# Recognition of a mixed polar and nonpolar site by a nanobody

A site that sets nonpolar side chains among charged ones poses two problems at once: a binder must cover the greasy surface while leaving nearby polar groups with partners or access to water. The DUF4242 domain-containing protein of Ramlibacter tataouinensis presented such a site, built from helices and their adjoining loops. The binder was a nanobody (VHH) of 113 residues. All structures and binding outcomes here were computed, and none was measured.

Target sequence: MALFVIEREFAEQLELTADSVRLVSKINAETGVHWLFSFLSADKKKTYCLYEAPNAEAIREAARRANVPADVIVEVSEFRPESLV

Starting nanobody: DVQLVESGGGLVQPGGSLRLSCAASESTVSDQTMAWYRQGPGEQRELVAVIFSSGSIEYADSVKGRFTISRDNAKNMVYLLMSNLRPEDTAVYYCNRLLLSPWGQGTQVTVSS

Backbone model:
């Protein structure tokens, strides 16, 4: 499992509900990916989502099933300033 | 872009049945999770039924046992068969792909004696 940041751009403002989150979680479980958290842009049209996944293809499959964009997928690692002391 | 058009609504008496249809403009909907939602007057839009790309199906508790979601991939259609309808099922019904905007016009279902 590796960490990925996914950039998604939506045509209209994103509207999330508890139901939509639960349904996305089921799709993620079926495709072997795990949604950790996201940042939402101020205009609510762009997200930066942090996922654990075996590879980018699993993320693309999950996005396809949920019909959400996966415009940029970047493998990442966490970096914190306090860890460098 | 995929266009989704709802149809099949109407006026029906309590205990009656209707079948709603959701026509997709493109064949790619067969790979996607599809859902029916409804919105009553002055209410928030609520999830009614989901058919996942895996074939799994889920229903809201309020409609379980009365409604059936299905799809016909050859025709790019998603259906909602509604049975034993109640006045509280009165709403505009929408089909959508999960988390997708924009919403279509919907189809009005009115259950009244």
């Amino acid at each position: 499992m590796a960490l990925f940041v996914i950039e998604r751009e939506f045509a209209e403002q994103l509207e999330l509900t508890a139901d939509s989150v639960r349904l996305v979680s089921k799709i993620n479980a079926e495709t072997g990916v795990h949604w950790l958290f996201s940042f939402l842009s101020a205009d609510k049209k762009k997200t930066y989502c942090l996922y654990e996944a075996p590879n980018a293809e699993a993320i693309r499959e999950a996005a396809r099933r949920a019909n959400v964009p996966a415009d940029v997928i970047v493998e990442v690692s966490e970096f914190r300033p306090e860890s460098l002391v | 872009d995929v266009q989704l058009v709802e149809s099949g609504g109407g006026l029906v008496q309590p205990g009656g049945s209707l079948r709603l249809s959701c026509a997709a403009s493109e064949s790619t909907v067969s790979d996607q999770t599809m859902a029916w939602y409804r919105q009553g007057p002055g209410e928030q839009r609520e999830l009614v039924a989901v058919i996942f790309s895996s074939g799994s199906i889920e229903y809201a508790d309020s409609v379980k046992g009365r409604f059936t979601i299905s799809r016909d991939n050859a025709k790019n259609m998603v259906y909602l068969l509604m049975s034993n309808l109640r006045p509280e099922d009165t709403a505009v019904y929408y089909c959508n792909r999960l988390l997708l905007s924009p919403w279509g016009q919907g189809t009005q279902v009115t259950v009244s004696s």

Numbering runs sequentially along each chain and follows no antibody scheme. Residues belong to the binder unless assigned to the target. Each round altered the template, meaning the best design so far.

## The helical face and adjoining loops

Round 1 introduced T33Y in CDR1 and E58Y in CDR2. According to the structural model, the pair greatly decreased binding. T33 had hydrogen-bonded to the backbone of target R65, while E58 had formed salt bridges with target R22 and K26. The variant could not be placed reliably, so its contacts were unknown. Crowding at position 33 and loss of the negative charge at 58 were both plausible causes.

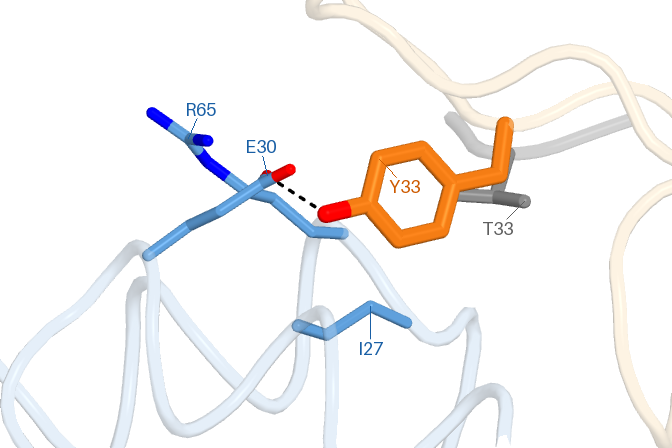
T33Y near target I27, E30 and R65, with the old side chain in gray, the new one in orange and target residues in blue. Here and below, any dashes link polar atoms that lie close in one sampled model; only those that persist from model to model count as bonds in the text.

In round 2, with R97S and L99V in CDR3, affinity was expected to increase. R97 had lain against target N67 and hydrogen-bonded to it; serine kept a hydrogen bond and added another through its backbone. L99 had touched target L16, S20, V24 and V68, whereas valine retained target L16 and V68 and made a backbone-to-backbone bond with target A66. L100 also paired its backbone with that of target N67, and S53 bonded to target R65. The shorter side chains may have let the main chains approach each other. This design became the template.

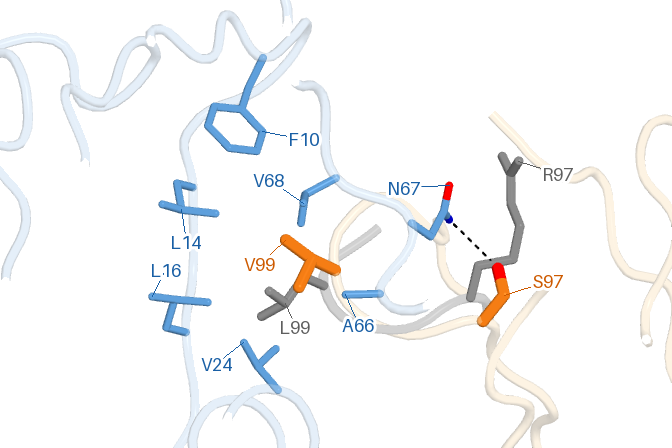
R97S and L99V with target F10, L14, L16, V24, A66, N67 and V68.

The round 3 sequence, containing S56W in CDR2 and S97D, was predicted to bind much more loosely. S56 had only grazed target K26 and E30, and S97 had hydrogen-bonded to target N67. No dependable arrangement emerged. Tryptophan may have been too large for that polar edge, or aspartate costly to strip of water.

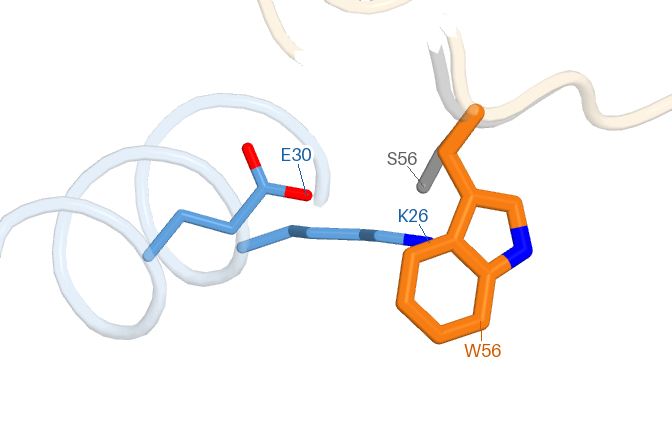
S56W, laid onto the earlier design's pose, beside target K26 and E30.

For round 4, S53I in CDR2 and S101K in CDR3, the model indicated a large decrease in binding. S53 had rested against target R65 and hydrogen-bonded to it, while S101 had scarcely reached target N67. The variant's position was uncertain. Isoleucine lacked the hydroxyl of serine, and lysine added charge to an interface already bearing several basic groups.

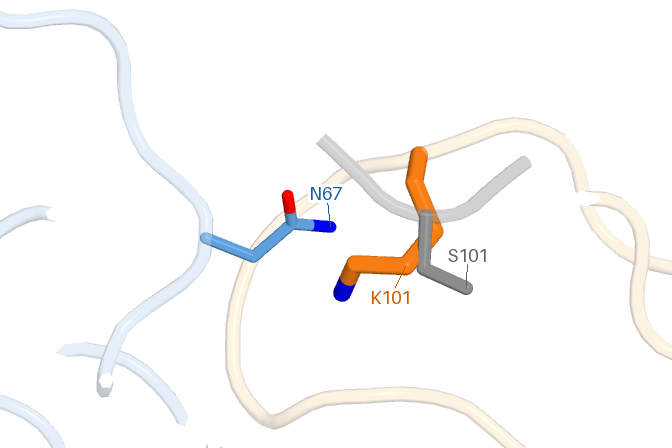
S101K, laid onto the earlier design's pose, beside target N67.

## The surroundings of target N67

With Q32S in CDR1 and L98Q in CDR3, in round 5, predicted affinity stayed about the same. Serine gave up the hydrogen bond from Q32 to target N67 and only brushed that region. Position 98 left target L23 and A66 to lie against target N67. S97 lost a hydrogen bond, V99 shifted from target L16 and V68 to target S20, and L100 reached target L14. Gains and losses apparently balanced, and the template was kept.

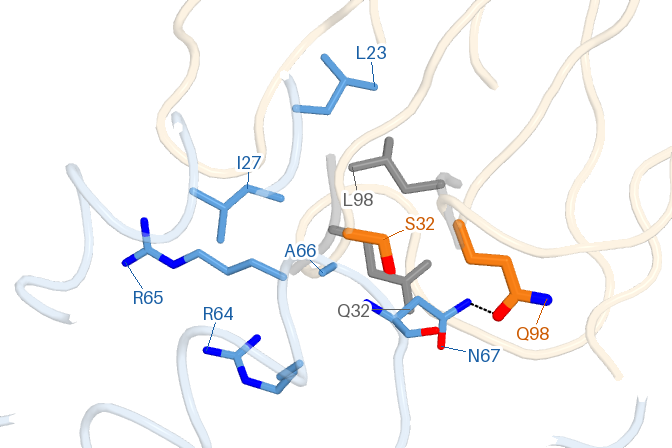
Q32S and L98Q with target L23, I27, R64, R65, A66 and N67.

The round 6 sequence, containing F52L in CDR2 and S97M, bound far more loosely in the prediction. The ring of F52 had covered target L23, K26 and I27, but leucine reached only target K26. Methionine kept the backbone bond to target N67 without serine's additional hydrogen bond, and Q32 lost its hold on that residue. Both nonpolar coverage and polar pairing had thinned, and either could have accounted for the loss.

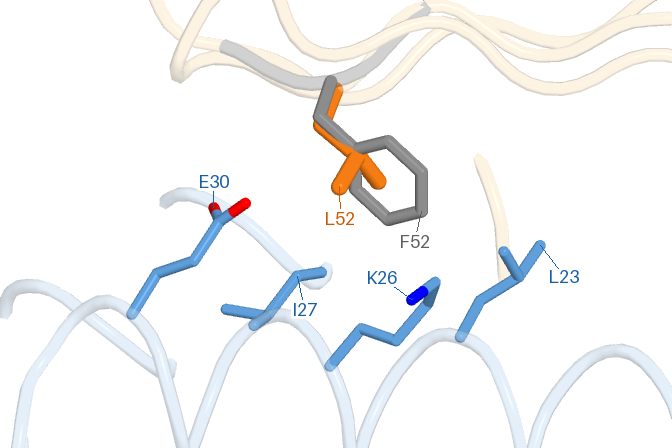
F52L with target L23, K26, I27 and E30.

Round 7 brought L100R and S101Y to CDR3, and the model showed sharply decreased binding. L100 had nestled against target F10, N67, V68 and P69. Arginine retained only target N67 and P69, and the backbone pairing disappeared. Tyrosine gained a hydrogen bond to target N67, but S53 and S97 each lost one. A charged group was probably a poor replacement for leucine against this nonpolar patch.

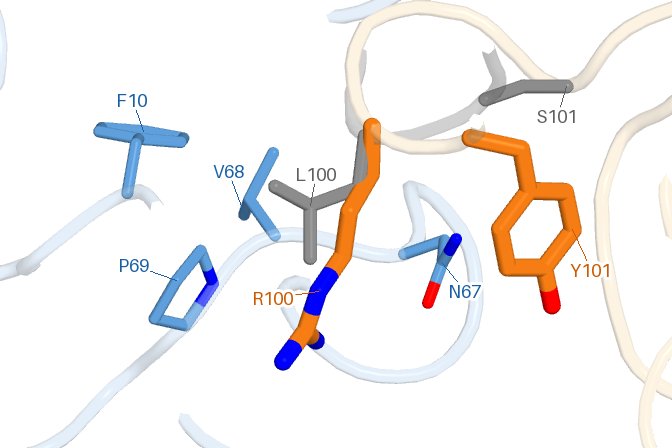
L100R and S101Y with target F10, N67, V68 and P69.

In round 8, with Q32H and L98N, affinity was expected to rise. Histidine stayed against target N67 but hydrogen-bonded to the backbone of target R64 instead. Asparagine exchanged leucine's contacts with target L23 and A66 for a hydrogen bond to the backbone of target N67. D31 gained a salt bridge with target R64, and the backbones of L47 and V99 bonded to target D19 and S20, respectively. These gains seemed to outweigh the lost backbone bond of S97 and the departure of V99 from target L16 and V68. Both changes entered the template.

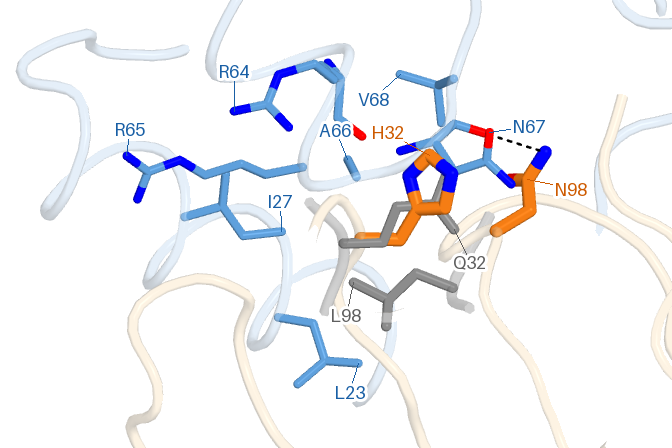
Q32H and L98N with target L23, I27, R64, R65, A66, N67 and V68.

## The target's basic side chains

The round 9 sequence, containing S53I and E58M, was predicted to bind far less tightly. Isoleucine leaned on target R65 as serine had, so the contacts revealed no fault there. Methionine abandoned the salt bridge from E58 to target R22 and found no lasting partner. As in round 1, removing this carboxylate accompanied a large loss, although S53I had also featured in an earlier decline.

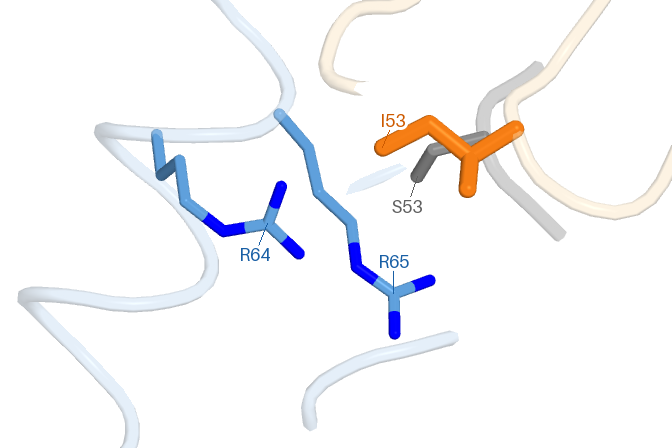
S53I beside target R64 and R65.

According to the model, the round 10 changes, S53R and S97R, greatly decreased binding. The serines had met target R65 and N67, respectively, and the variant had no well-defined placement. Arginine at 53 might have repelled target R64 and R65, while arginine at 97 restored bulk removed in round 2.

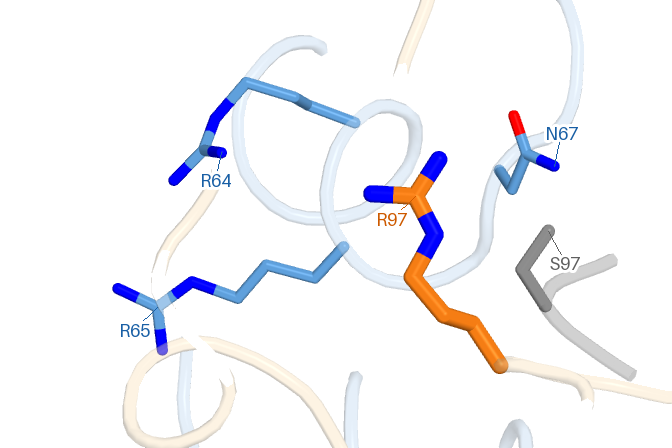
S97R with target R64, R65 and N67.

With S53K and L100I, in round 11, expected affinity fell steeply. In this template, S53 adjoined target R65, while L100 touched target F10, L16 and V68 and paired with the backbone of target E15. The model could not settle on a complex. Since isoleucine, arginine and lysine at 53 had all accompanied large losses, limited room was a more general explanation than charge.

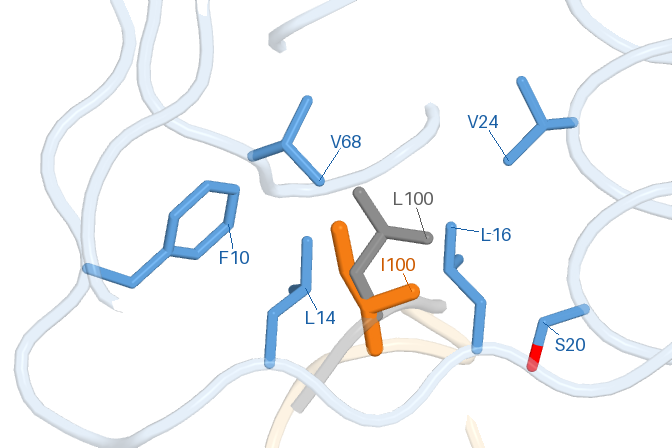
L100I with target F10, L14, L16, S20, V24 and V68.

## The nonpolar patches and their edges

The round 12 sequence, containing S54H in CDR2 and L100M, bound more loosely in the prediction. Histidine preserved serine's hydrogen bond to target E30 and pressed against it more closely. Methionine kept leucine's contacts and extended to target L14. The contacts did not explain the decline.

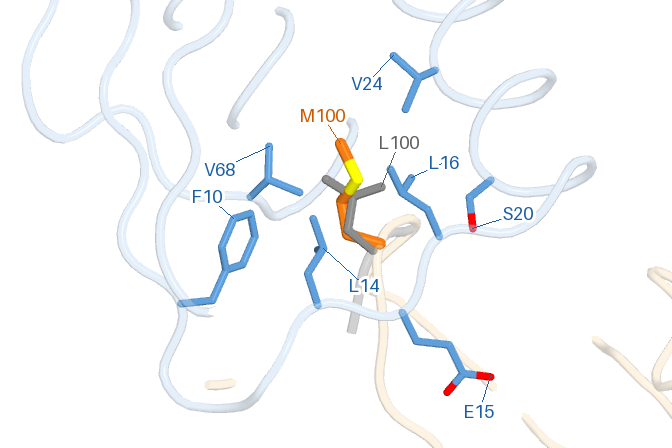
L100M with target F10, L14, E15, L16, S20, V24 and V68.

Round 13 combined F52I and S97E, which the model associated with much weaker binding. The ring over target L23, K26 and I27 was removed, as was the serine bonded to target N67, and no trustworthy complex resulted. As in round 6, an aliphatic residue at 52 came with a longer one at 97, so their effects could not be separated.

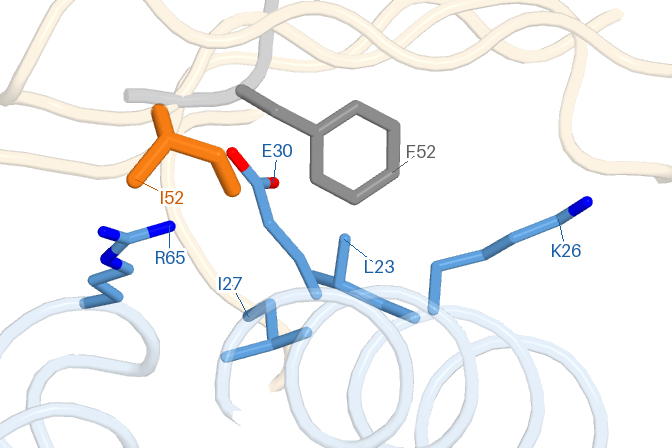
F52I with target L23, K26, I27, E30 and R65.

With T33I and L100M, in round 14, predicted affinity essentially stayed put. Isoleucine kept the backbone pairing with target R65, trading threonine's other hydrogen bond for contact with target L23 and I27. Methionine again reached target L14 but lost the backbone bond to target E15. S56 and S97 gained hydrogen bonds as H32 and L47 lost theirs. Comparison with round 12 suggested that T33I was a better companion to L100M than S54H was. The template remained unchanged.

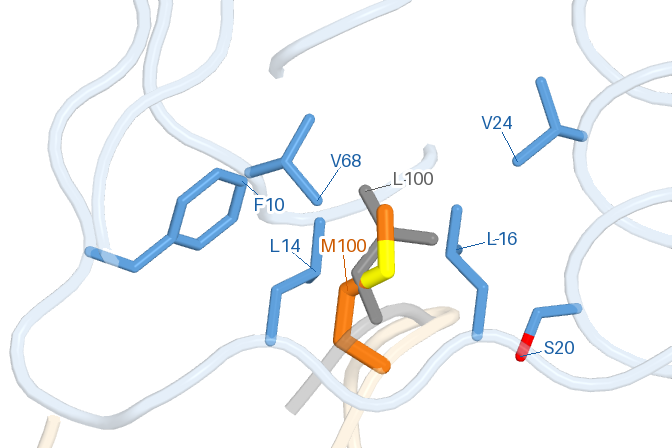
L100M with target F10, L14, L16, S20, V24 and V68.

The round 15 sequence, containing D31P in CDR1 and V50I in CDR2, was computed to bind far more loosely. D31 had formed a salt bridge with target R64, and V50 had touched target L23. The variant could not be positioned with confidence. Proline removed the charge and constrained the loop, while isoleucine may have crowded the helix.

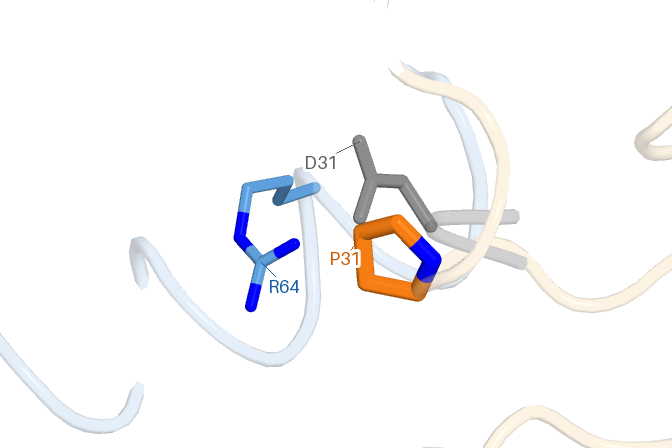
D31P beside target R64.

According to the model, T33V and F52Y increased binding in round 16. Valine, close to threonine in shape, lost a hydrogen bond to target R65 but kept the backbone pairing and met target I27. Tyrosine covered target L23, K26 and I27 as phenylalanine had, with no new hydrogen bond to explain a benefit. H32 exchanged its bond to target R64 for contact with target R65, S97 regained its backbone bond, and L47 and S53 each lost an interaction. Better nonpolar coverage of target I27 may have contributed. The pair was carried into the template.

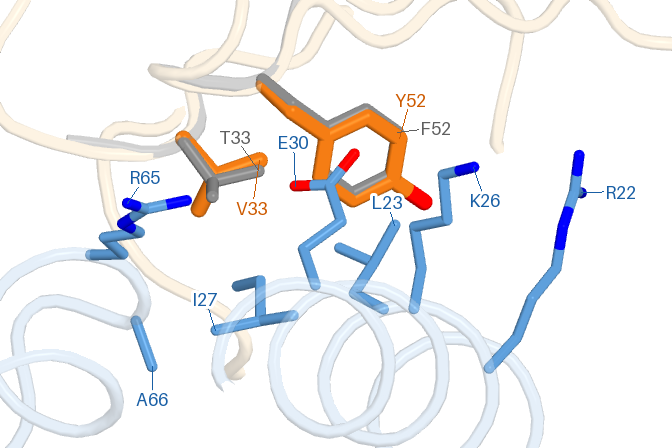
T33V and F52Y with target R22, L23, K26, I27, E30, R65 and A66.

With Y52W and L100I, in round 17, affinity was expected to drop greatly. Tryptophan touched the same target residues as tyrosine, and isoleucine added target L16 to leucine's partners. H32, E58 and N98 gained polar interactions, but S54 lost its bond to target E30 and S97 its backbone bond to target N67. The contacts alone did not explain so large a loss, though the bigger ring or the altered branching may have fitted poorly.

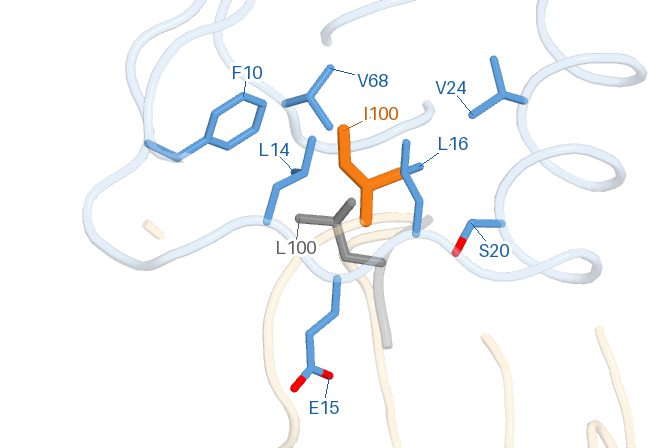
L100I with target F10, L14, E15, L16, S20, V24 and V68.

## The assembled interface

The round 16 design was the best overall, carrying Q32H, T33V, F52Y, R97S, L98N and L99V. It was predicted to bind far better than the starting nanobody, and its interface was modelled with confidence.

Final nanobody: DVQLVESGGGLVQPGGSLRLSCAASESTVSDHVMAWYRQGPGEQRELVAVIYSSGSIEYADSVKGRFTISRDNAKNMVYLLMSNLRPEDTAVYYCNSNVLSPWGQGTQVTVSS

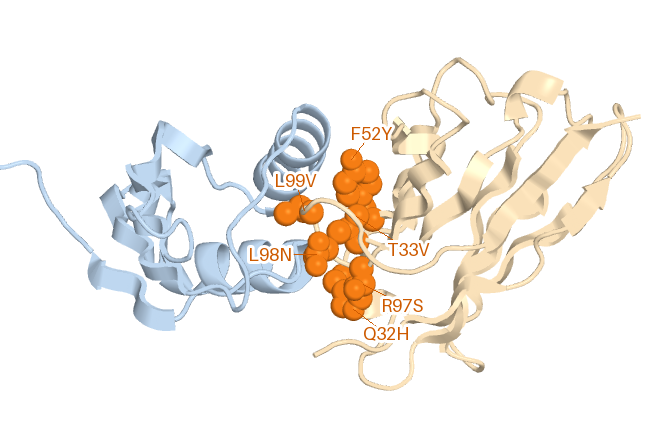
The final complex, with the target in pale blue, the binder in pale orange and side chains that differ from the start as orange spheres.

The predictions favored close-fitting nonpolar groups bordered by polar partners, although every change was tested in a pair. Over target L23, K26 and I27, they favored tyrosine or phenylalanine at 52, flanked by compact valines at 33 and 50. In CDR3, they favored valine at 99 against target L23, V24 and A66, and leucine at 100 against target F10, L14 and V68.

Around target N67, the preferred residues were H32, S97 and N98, and backbone hydrogen bonds from positions 33, 97 and 99 ran along target R65 to N67. At the rim, D31 and E58 supplied carboxylates for target R64 and R22, S54 bonded to target E30, and the framework residues Y37 and L47 rested against target D19.

The predictions argued against enlarging the serines at 53 and 97, removing either rim carboxylate, placing aliphatic residues or tryptophan at 52, and using arginine or isoleucine at 100. Touching more of the target was not in itself enough to improve predicted binding.